Client: The target is rice phosphopantothenate--cysteine ligase 2: MAADPTTGGGEAESFFRAAPPLRDQDRVAGDLADFVARHSGSGGGGRLAGVVCVTSGGTTVPLEQRCVRYIDNFSSGQRGAASTEYFLKAGYAVIFIYRRGSKQPYCRFLPEDSFLDLFELGEESDIQVPESHAAVVKTAIRNYRKAIDEGLLLKLPFTTIFEYLQLLQMVGTAMNCLGRQGMFYLAAAVSDFYVPWESMAKHKIESASGPLNMQLNQVPKMLFILRKQWAPSAFCVSFKLETDPDILLQKAEAALRKYGMNVVVANELANYKDVVVMVTSNGRTTVRRPSKEDDVEEQLIDLLVEMHSEHIMQLNQDVHKLT

The starting nanobody is: EVQLVESGGGVVQPGGSLRLSCAASGFTFSTYALYWYRQAAGIERELIASIYRGGSTNYVDSVKGRFTISRDNSENTMYLQMNSLRAEDTGLYYCATPYWLSGKFEDYWGQGTLVTVSS

Predicted starting complex, target first:
Amino acid sequence: MAADPTTGGGEAESFFRAAPPLRDQDRVAGDLADFVARHSGSGGGGRLAGVVCVTSGGTTVPLEQRCVRYIDNFSSGQRGAASTEYFLKAGYAVIFIYRRGSKQPYCRFLPEDSFLDLFELGEESDIQVPESHAAVVKTAIRNYRKAIDEGLLLKLPFTTIFEYLQLLQMVGTAMNCLGRQGMFYLAAAVSDFYVPWESMAKHKIESASGPLNMQLNQVPKMLFILRKQWAPSAFCVSFKLETDPDILLQKAEAALRKYGMNVVVANELANYKDVVVMVTSNGRTTVRRPSKEDDVEEQLIDLLVEMHSEHIMQLNQDVHKLT
Amino acid sequence: EVQLVESGGGVVQPGGSLRLSCAASGFTFSTYALYWYRQAAGIERELIASIYRGGSTNYVDSVKGRFTISRDNSENTMYLQMNSLRAEDTGLYYCATPYWLSGKFEDYWGQGTLVTVSS
């Protein structure tokens, strides 16, 4: 069934048709098609692992078409930025869909609010990095430039739920040709509700009009659409974050079955930097960082890469390849 | 509408050179990657060269060092300079660009230009 009414396919089509145009759509589409084409194919002439789409940060829901006021589904982007670094280290090409202003790969340890402290004017007004920051900045530049220059990192920014879903549709559709070599690592904090663009006030809402009444529509169920339509063969990882540990794992297991995810990573808000639980059809795996100086994402990504490699091997068995 | 028109094909002796052109219209040329494909008789189209928005390039091993892809964004034209041509380079040469339309990527193709390398 092309537009399955029970999975929200019609709602997704209506959402995209009514959404405001994606800024720079042609450029984004071109960059994305190039990236996927560069990394597609069975040859693997120097390509080791796969291609992953990492989503990071949180979406906003605009309240007015020409106003800056919005509902924010906040996330710092720490999980996505750190994970991207480890995927790149593991030999993946990464498409990083991120909230503007969120944590960025290789920049997580740099002083954001004191950015100019990273620089001084040297002799003859040359820009230089003070010795106290030199090692950190050199490492960040080296790793970032390697990822960009080798064509292994594509960064696609969003702010609104509209931009996020449009980007994810575009990336999901583009990655379909990768089959089992594609992974989705959906760590972004995505809004559950939105104000339809056509019903949104064009200008600032006046406070003098009394109580503000707003009607929010449900955001289309993206995980269904991704799994059923855009990239059905890809390895899909989603996240479940709860404040109540008593229901966390039950909800993660329900999400695994409901959406057909390969892995659901369960997080408790109080300790999500220290421990996560990977929920699969084979059971649960707890991942803990050794100390607070370490990233929990290091071991998490190592395990996901291993599971993804097994997922890819099923394709190799089906193809009957020699040579 | 998106249009790609190749030109510059012809007959050339082994070791010779040709320069192919791909004139583009109907889209924002400077923001898209562009590709050259080659199709020999009885064989599937083969991607041979790519040029990306930022100007970086990629080539299949069989043409690396002999072919050079370039673009002129002011003229909406992509080029393929082919040097040291060999008999196995004979085929139809197509330019292509992926284009996002109605929720999917579609590859838009030119009509092709024939290159024949023969003594």

Consultant: Everything said here about structures and binding outcomes comes from computational prediction rather than measurement.

Client: Numbering each chain sequentially, the first round makes the binder replacements S56D, K104E and F105Y. Do they help or hurt?

Consultant: Neither, by prediction. The starting design has no reliable placement on the target, and making CDR2 and CDR3 more acidic while adding a hydroxyl at 105 doesn't supply one. The start remains the incumbent, our best design so far.

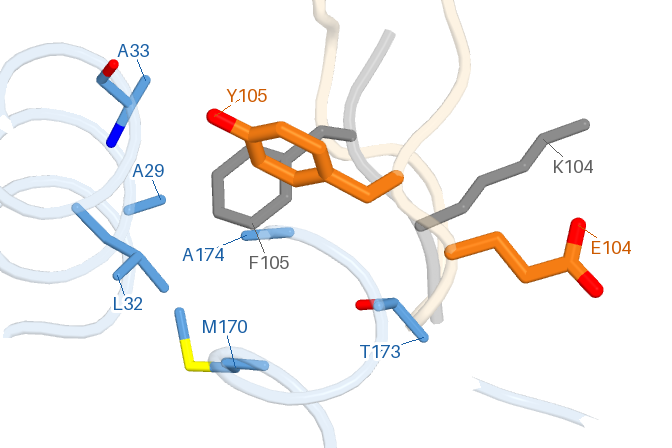
F105Y and K104E with target L32, M170 and T173, showing old side chains in gray, new ones in orange and target residues in blue. Dashes in these pictures mark polar contacts in a single prediction; the discussion ignores those that don't recur across predictions.

Client: What's the binding outcome of S56Y, F105Y and E106T?

Consultant: No meaningful predicted shift. With an extra aromatic ring in CDR2 and one acid fewer in CDR3, the binder's placement is still uncertain.

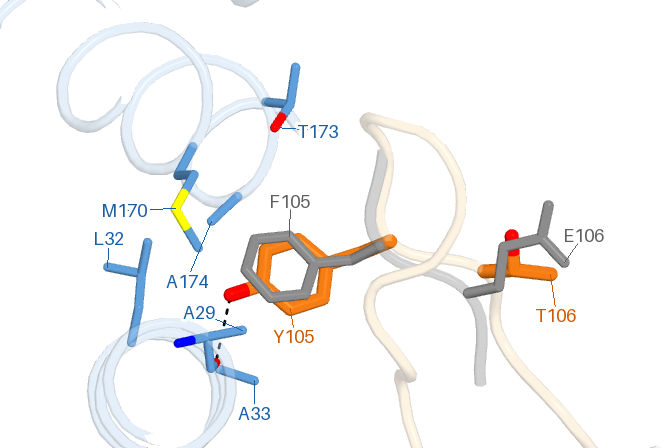
F105Y and E106T with target A29, L32, M170 and T173.

Client: How would you describe the impact of F105Y with D107Q?

Consultant: Negligible, the models suggest. Neutralising a different CDR3 acid leaves the design equally poor, with no dependable contacts to interpret.

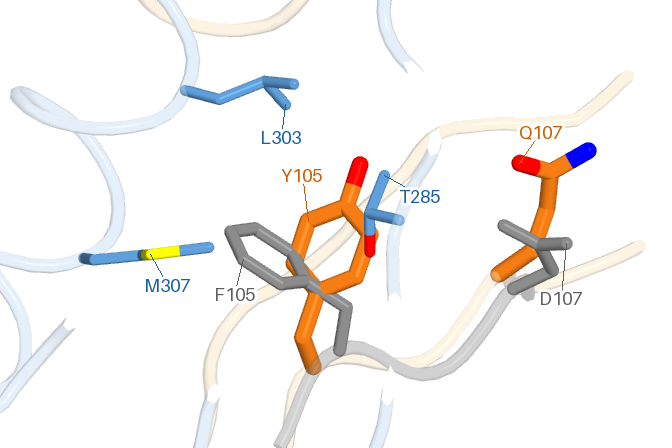
F105Y and D107Q with target T285, L303 and M307, the old binder overlaid on the new pose.

Client: Would the T31I, S56D, F105Y variant bind better or worse than the incumbent?

Consultant: About the same, as modelled. A more hydrophobic CDR1 residue, alongside two replacements already tried, still yields no convincing docking. The start stays.

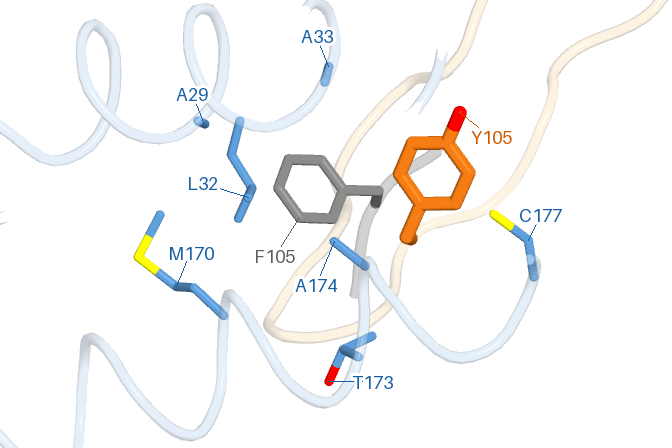
F105Y with target L32, M170, T173 and C177.

Client: Characterise the binding outcome of F105W alone.

Consultant: Improved predicted binding. The binder now has a defined position, with W105 in CDR3 nestled against target A29, L32, A33, M170, T173 and A174, across two helical stretches. It also hydrogen-bonds to target T173 and the M170 backbone. Tryptophan offers a broader ring system than phenylalanine, plus an NH donor, which plausibly suits this largely nonpolar patch. This becomes the incumbent.

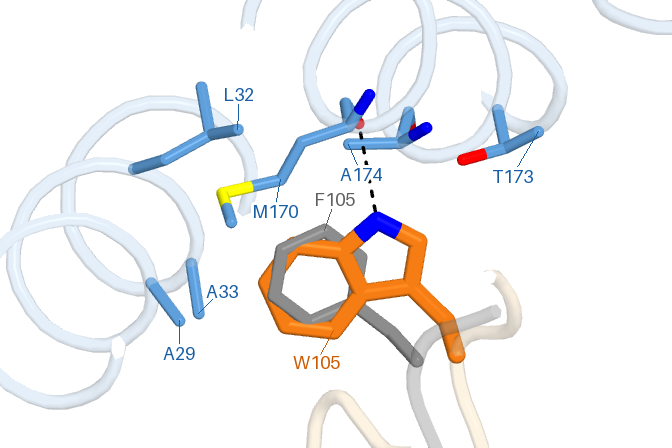
F105W with target A29, L32, A33, M170, T173 and A174.

Client: Which direction does affinity move with W105Y and E106T?

Consultant: Downward, in prediction, and the placement becomes unreliable again. Binder E106 has no consistent target contact to lose, so suspicion falls on removing the tryptophan.

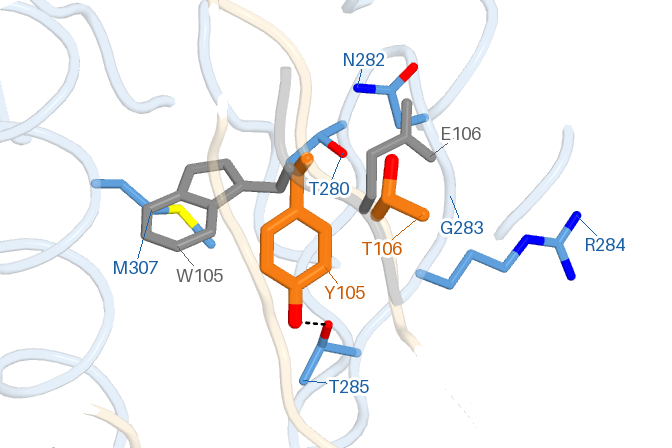
W105Y and E106T with target T280, R284, T285 and M307, the old binder overlaid on the new pose.

Client: Do Y52W and W105Y help or hurt?

Consultant: They're predicted to hurt. The incumbent's Y52, in CDR2, rests against target D34 and R38, whereas this variant has no trustworthy placement. A tryptophan at 52 apparently cannot make up for losing the one at 105, so the incumbent stands.

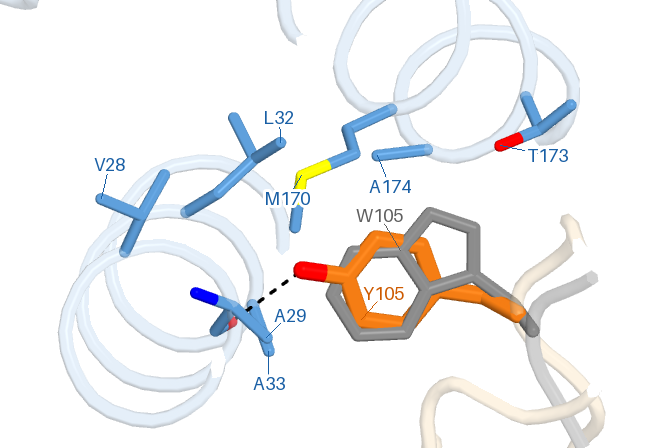
W105Y with target V28, L32, M170 and T173.

Client: What's the binding outcome of T31R and N58K?

Consultant: A large predicted improvement. In CDR1, T31 only grazes target D26 and G30. The longer arginine lies against target R27 and G30 and forms a salt bridge with target D31, despite R27's like charge. In CDR2, K58 reaches target G43, where asparagine had no lasting contact.

Binder T28 and Y32 also gain hydrogen bonds to target D26, while binder W100 loses its packing against target A29. Better anchoring of CDR1 along this acidic helix is a reasonable explanation, though neither replacement is isolated. Both carry forward.

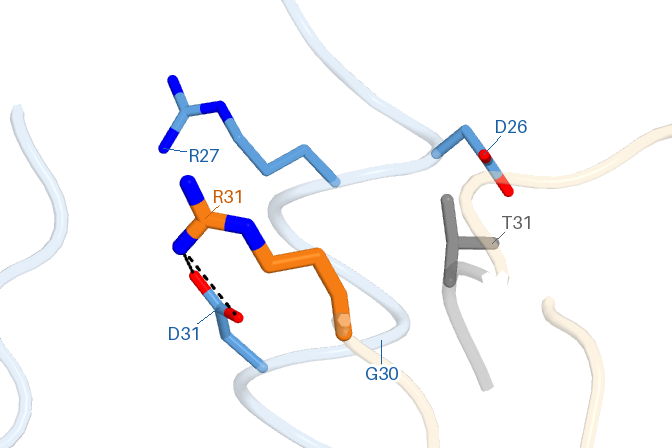
T31R with target D26, R27, G30 and D31.

Client: How would you describe the impact of R31N, K58N and W105Y?

Consultant: Strongly negative, by prediction. The salt-bridging arginine, the lysine and the tryptophan go together, and no credible docking remains. The blame can't be divided, but every variant with tyrosine at 105 has lacked a reliable placement.

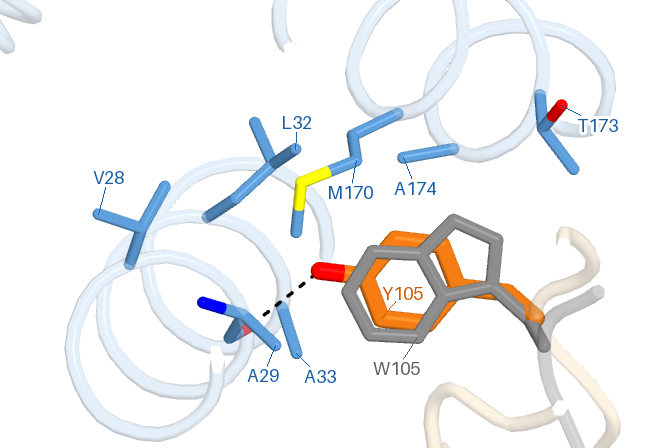
W105Y with target A29, A33, M170 and A174.

Client: Would R31D, Y52Q, R53N and P98Y bind better or worse than the incumbent?

Consultant: Worse, as modelled. Binder R31 and R53 both give up salt bridges to target D31, and their successors merely brush target D26. Binder Q52 hydrogen-bonds to the target's G30 backbone, whereas the tyrosine lay against target A37 and R38. Binder Y98 meets target L322.

The binder shifts, gaining contacts with target D34 and A37 but losing its hydrogen bonds to D26. Removing positive charge opposite an acidic surface probably contributes.

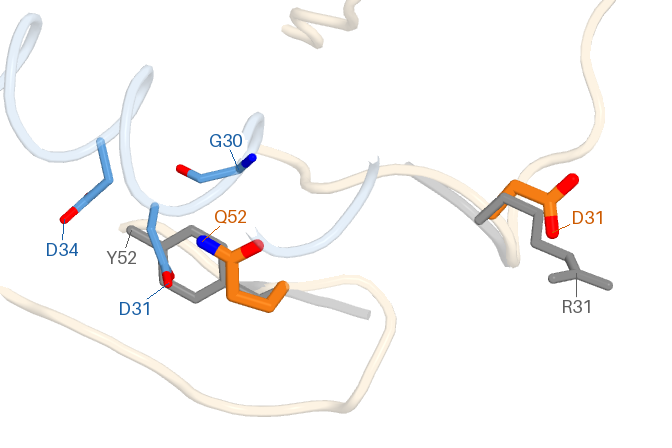
Y52Q and R31D with target G30, D31 and D34, the old binder overlaid on the new pose.

Client: Characterise the binding outcome of R31A, Y52N, G54Q and P98L.

Consultant: Essentially unchanged predicted binding. Binder A31 loses the salt bridge but sits against target D26, and binder N52 trades packing against target A37 and R38 for packing and a hydrogen bond with D34. Binder positions 54 and 98 still make only glancing contact, and some hydrogen bonds to target D26 disappear. Gains may offset losses, so the arginine at 31 seems dispensable in this combination. The incumbent stays.

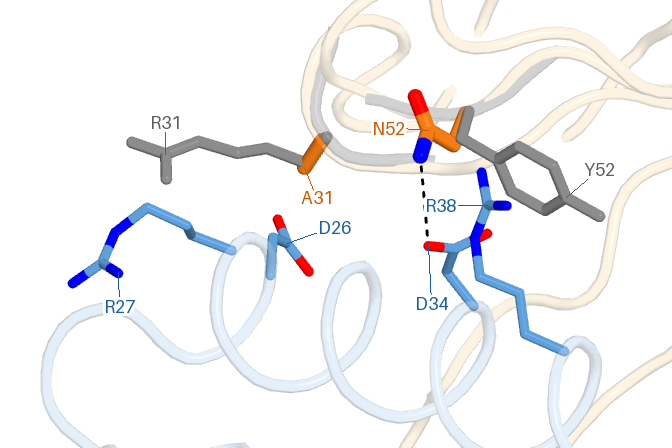
R31A and Y52N with target D26, R27, D34 and R38, the old binder overlaid on the new pose.

Client: Which direction does affinity move with A33V, G54E, G55K, L101K and S102E?

Consultant: Sharply upward, in prediction. Binder V33 keeps alanine's contact with target D34 and extends to A37. Binder E54 forms a salt bridge with target R38, which glycine scarcely reached, although it also sits near the like-charged target D34. Binder K55, K101 and E102 make no persistent contact. Fuller packing and the new charge pair are the likeliest contributors, but all five arrive together, and all enter the incumbent.

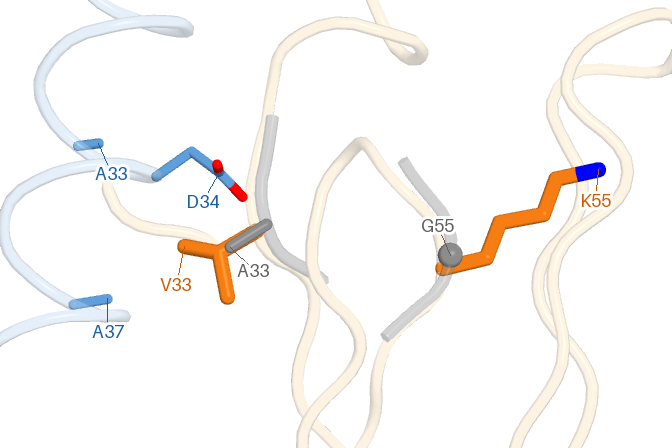
A33V and G55K with target A33, D34 and A37.

Client: Do S30D and E102S help or hurt?

Consultant: They probably hurt, the predictions suggest. Neither position steadily touches the target before or after, so the contacts don't explain it. Neither is kept.

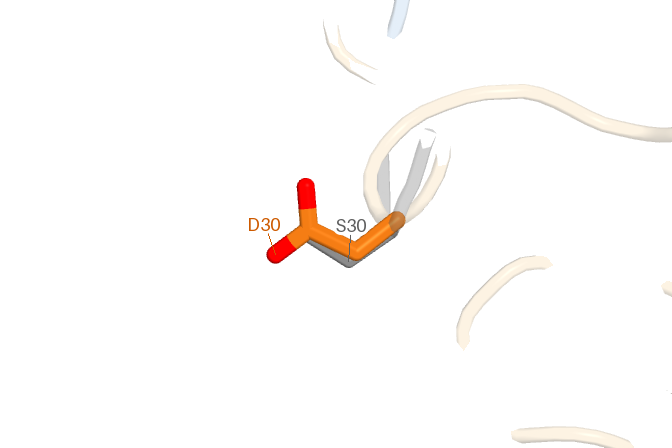
S30D, with no target residue close enough to draw.

Client: What's the binding outcome of S30D, Y52W and R53K?

Consultant: No meaningful computed shift. Binder W52 covers target D34, A37 and R38 as tyrosine does, adding a hydrogen bond to the D34 backbone. Binder K53 preserves arginine's salt bridge to target D31 and its contacts with D34. Binder D30 stays out of contact, while K58 picks up target G41 and G43. These conservative replacements seem tolerated, but the incumbent remains.

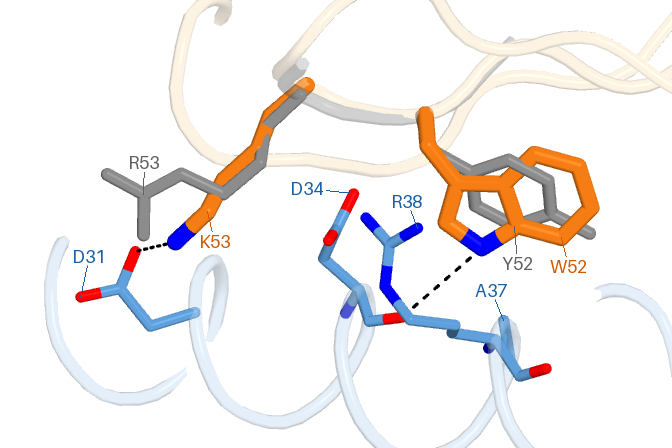
Y52W and R53K with target D31, D34, A37 and R38.

Client: How would you describe the impact of Y32R and P98Y?

Consultant: Strongly negative, as predicted. Binder Y32 lies over target D26, A29 and G30 and hydrogen-bonds to D26; arginine only skims that acid, despite its opposite charge. Binder P98 rests on target A33, a contact tyrosine loses. The binder shifts, and its T28 loses the hydrogen bonds to target D26. Shape may matter more than charge here, though either replacement could be responsible.

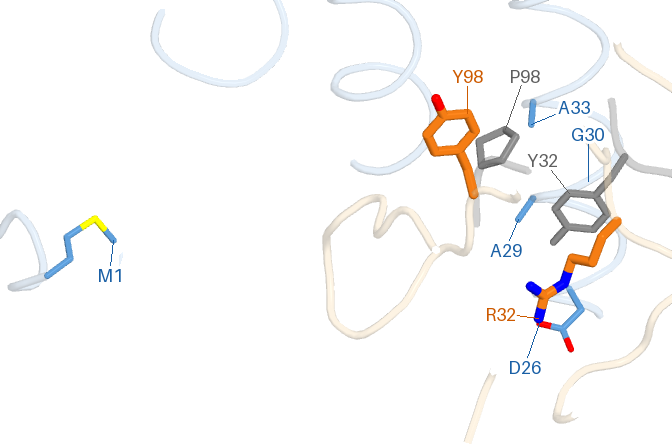
Y32R and P98Y with target D26, A29, G30 and A33.

Client: Which design comes out best overall?

Consultant: The incumbent from round twelve, carrying T31R, A33V, G54E, G55K, N58K, L101K, S102E and F105W. It has a confidently modelled interface and is predicted to bind far better than the start.

Its sequence is: EVQLVESGGGVVQPGGSLRLSCAASGFTFSRYVLYWYRQAAGIERELIASIYREKSTKYVDSVKGRFTISRDNSENTMYLQMNSLRAEDTGLYYCATPYWKEGKWEDYWGQGTLVTVSS

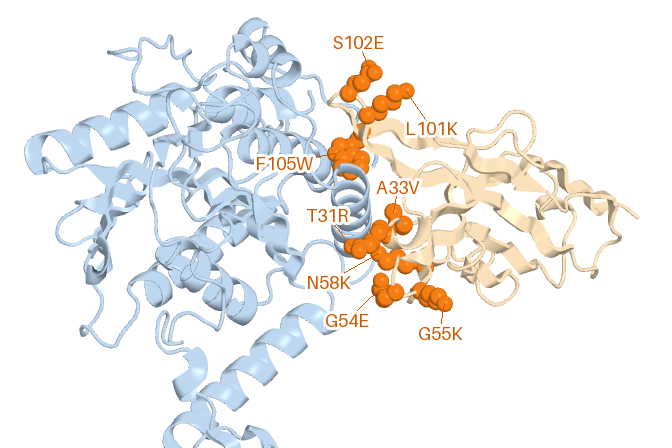
The final complex, with the target pale blue, the binder pale orange and side chains that differ from the start as orange spheres.

Client: What does this target want from a binder?

Consultant: The predictions favor tryptophan at binder position 105, against the patch around target L32, M170 and T173, with binder W100 packing nearby. They favor binder T28 and Y32 as hydrogen-bonding partners for target D26, and compact binder V33 and P98 against the same helix.

They also favor matched charges: arginine or lysine at binder 53 facing target D31, supported by the more replaceable binder R31, and glutamate at 54 facing target R38. Binder position 52 accommodates either tyrosine or tryptophan.

They argue against tyrosine at 105, against removing both positive charges at 31 and 53, and against replacing Y32 or putting tyrosine at 98, although those warnings all come from combined replacements.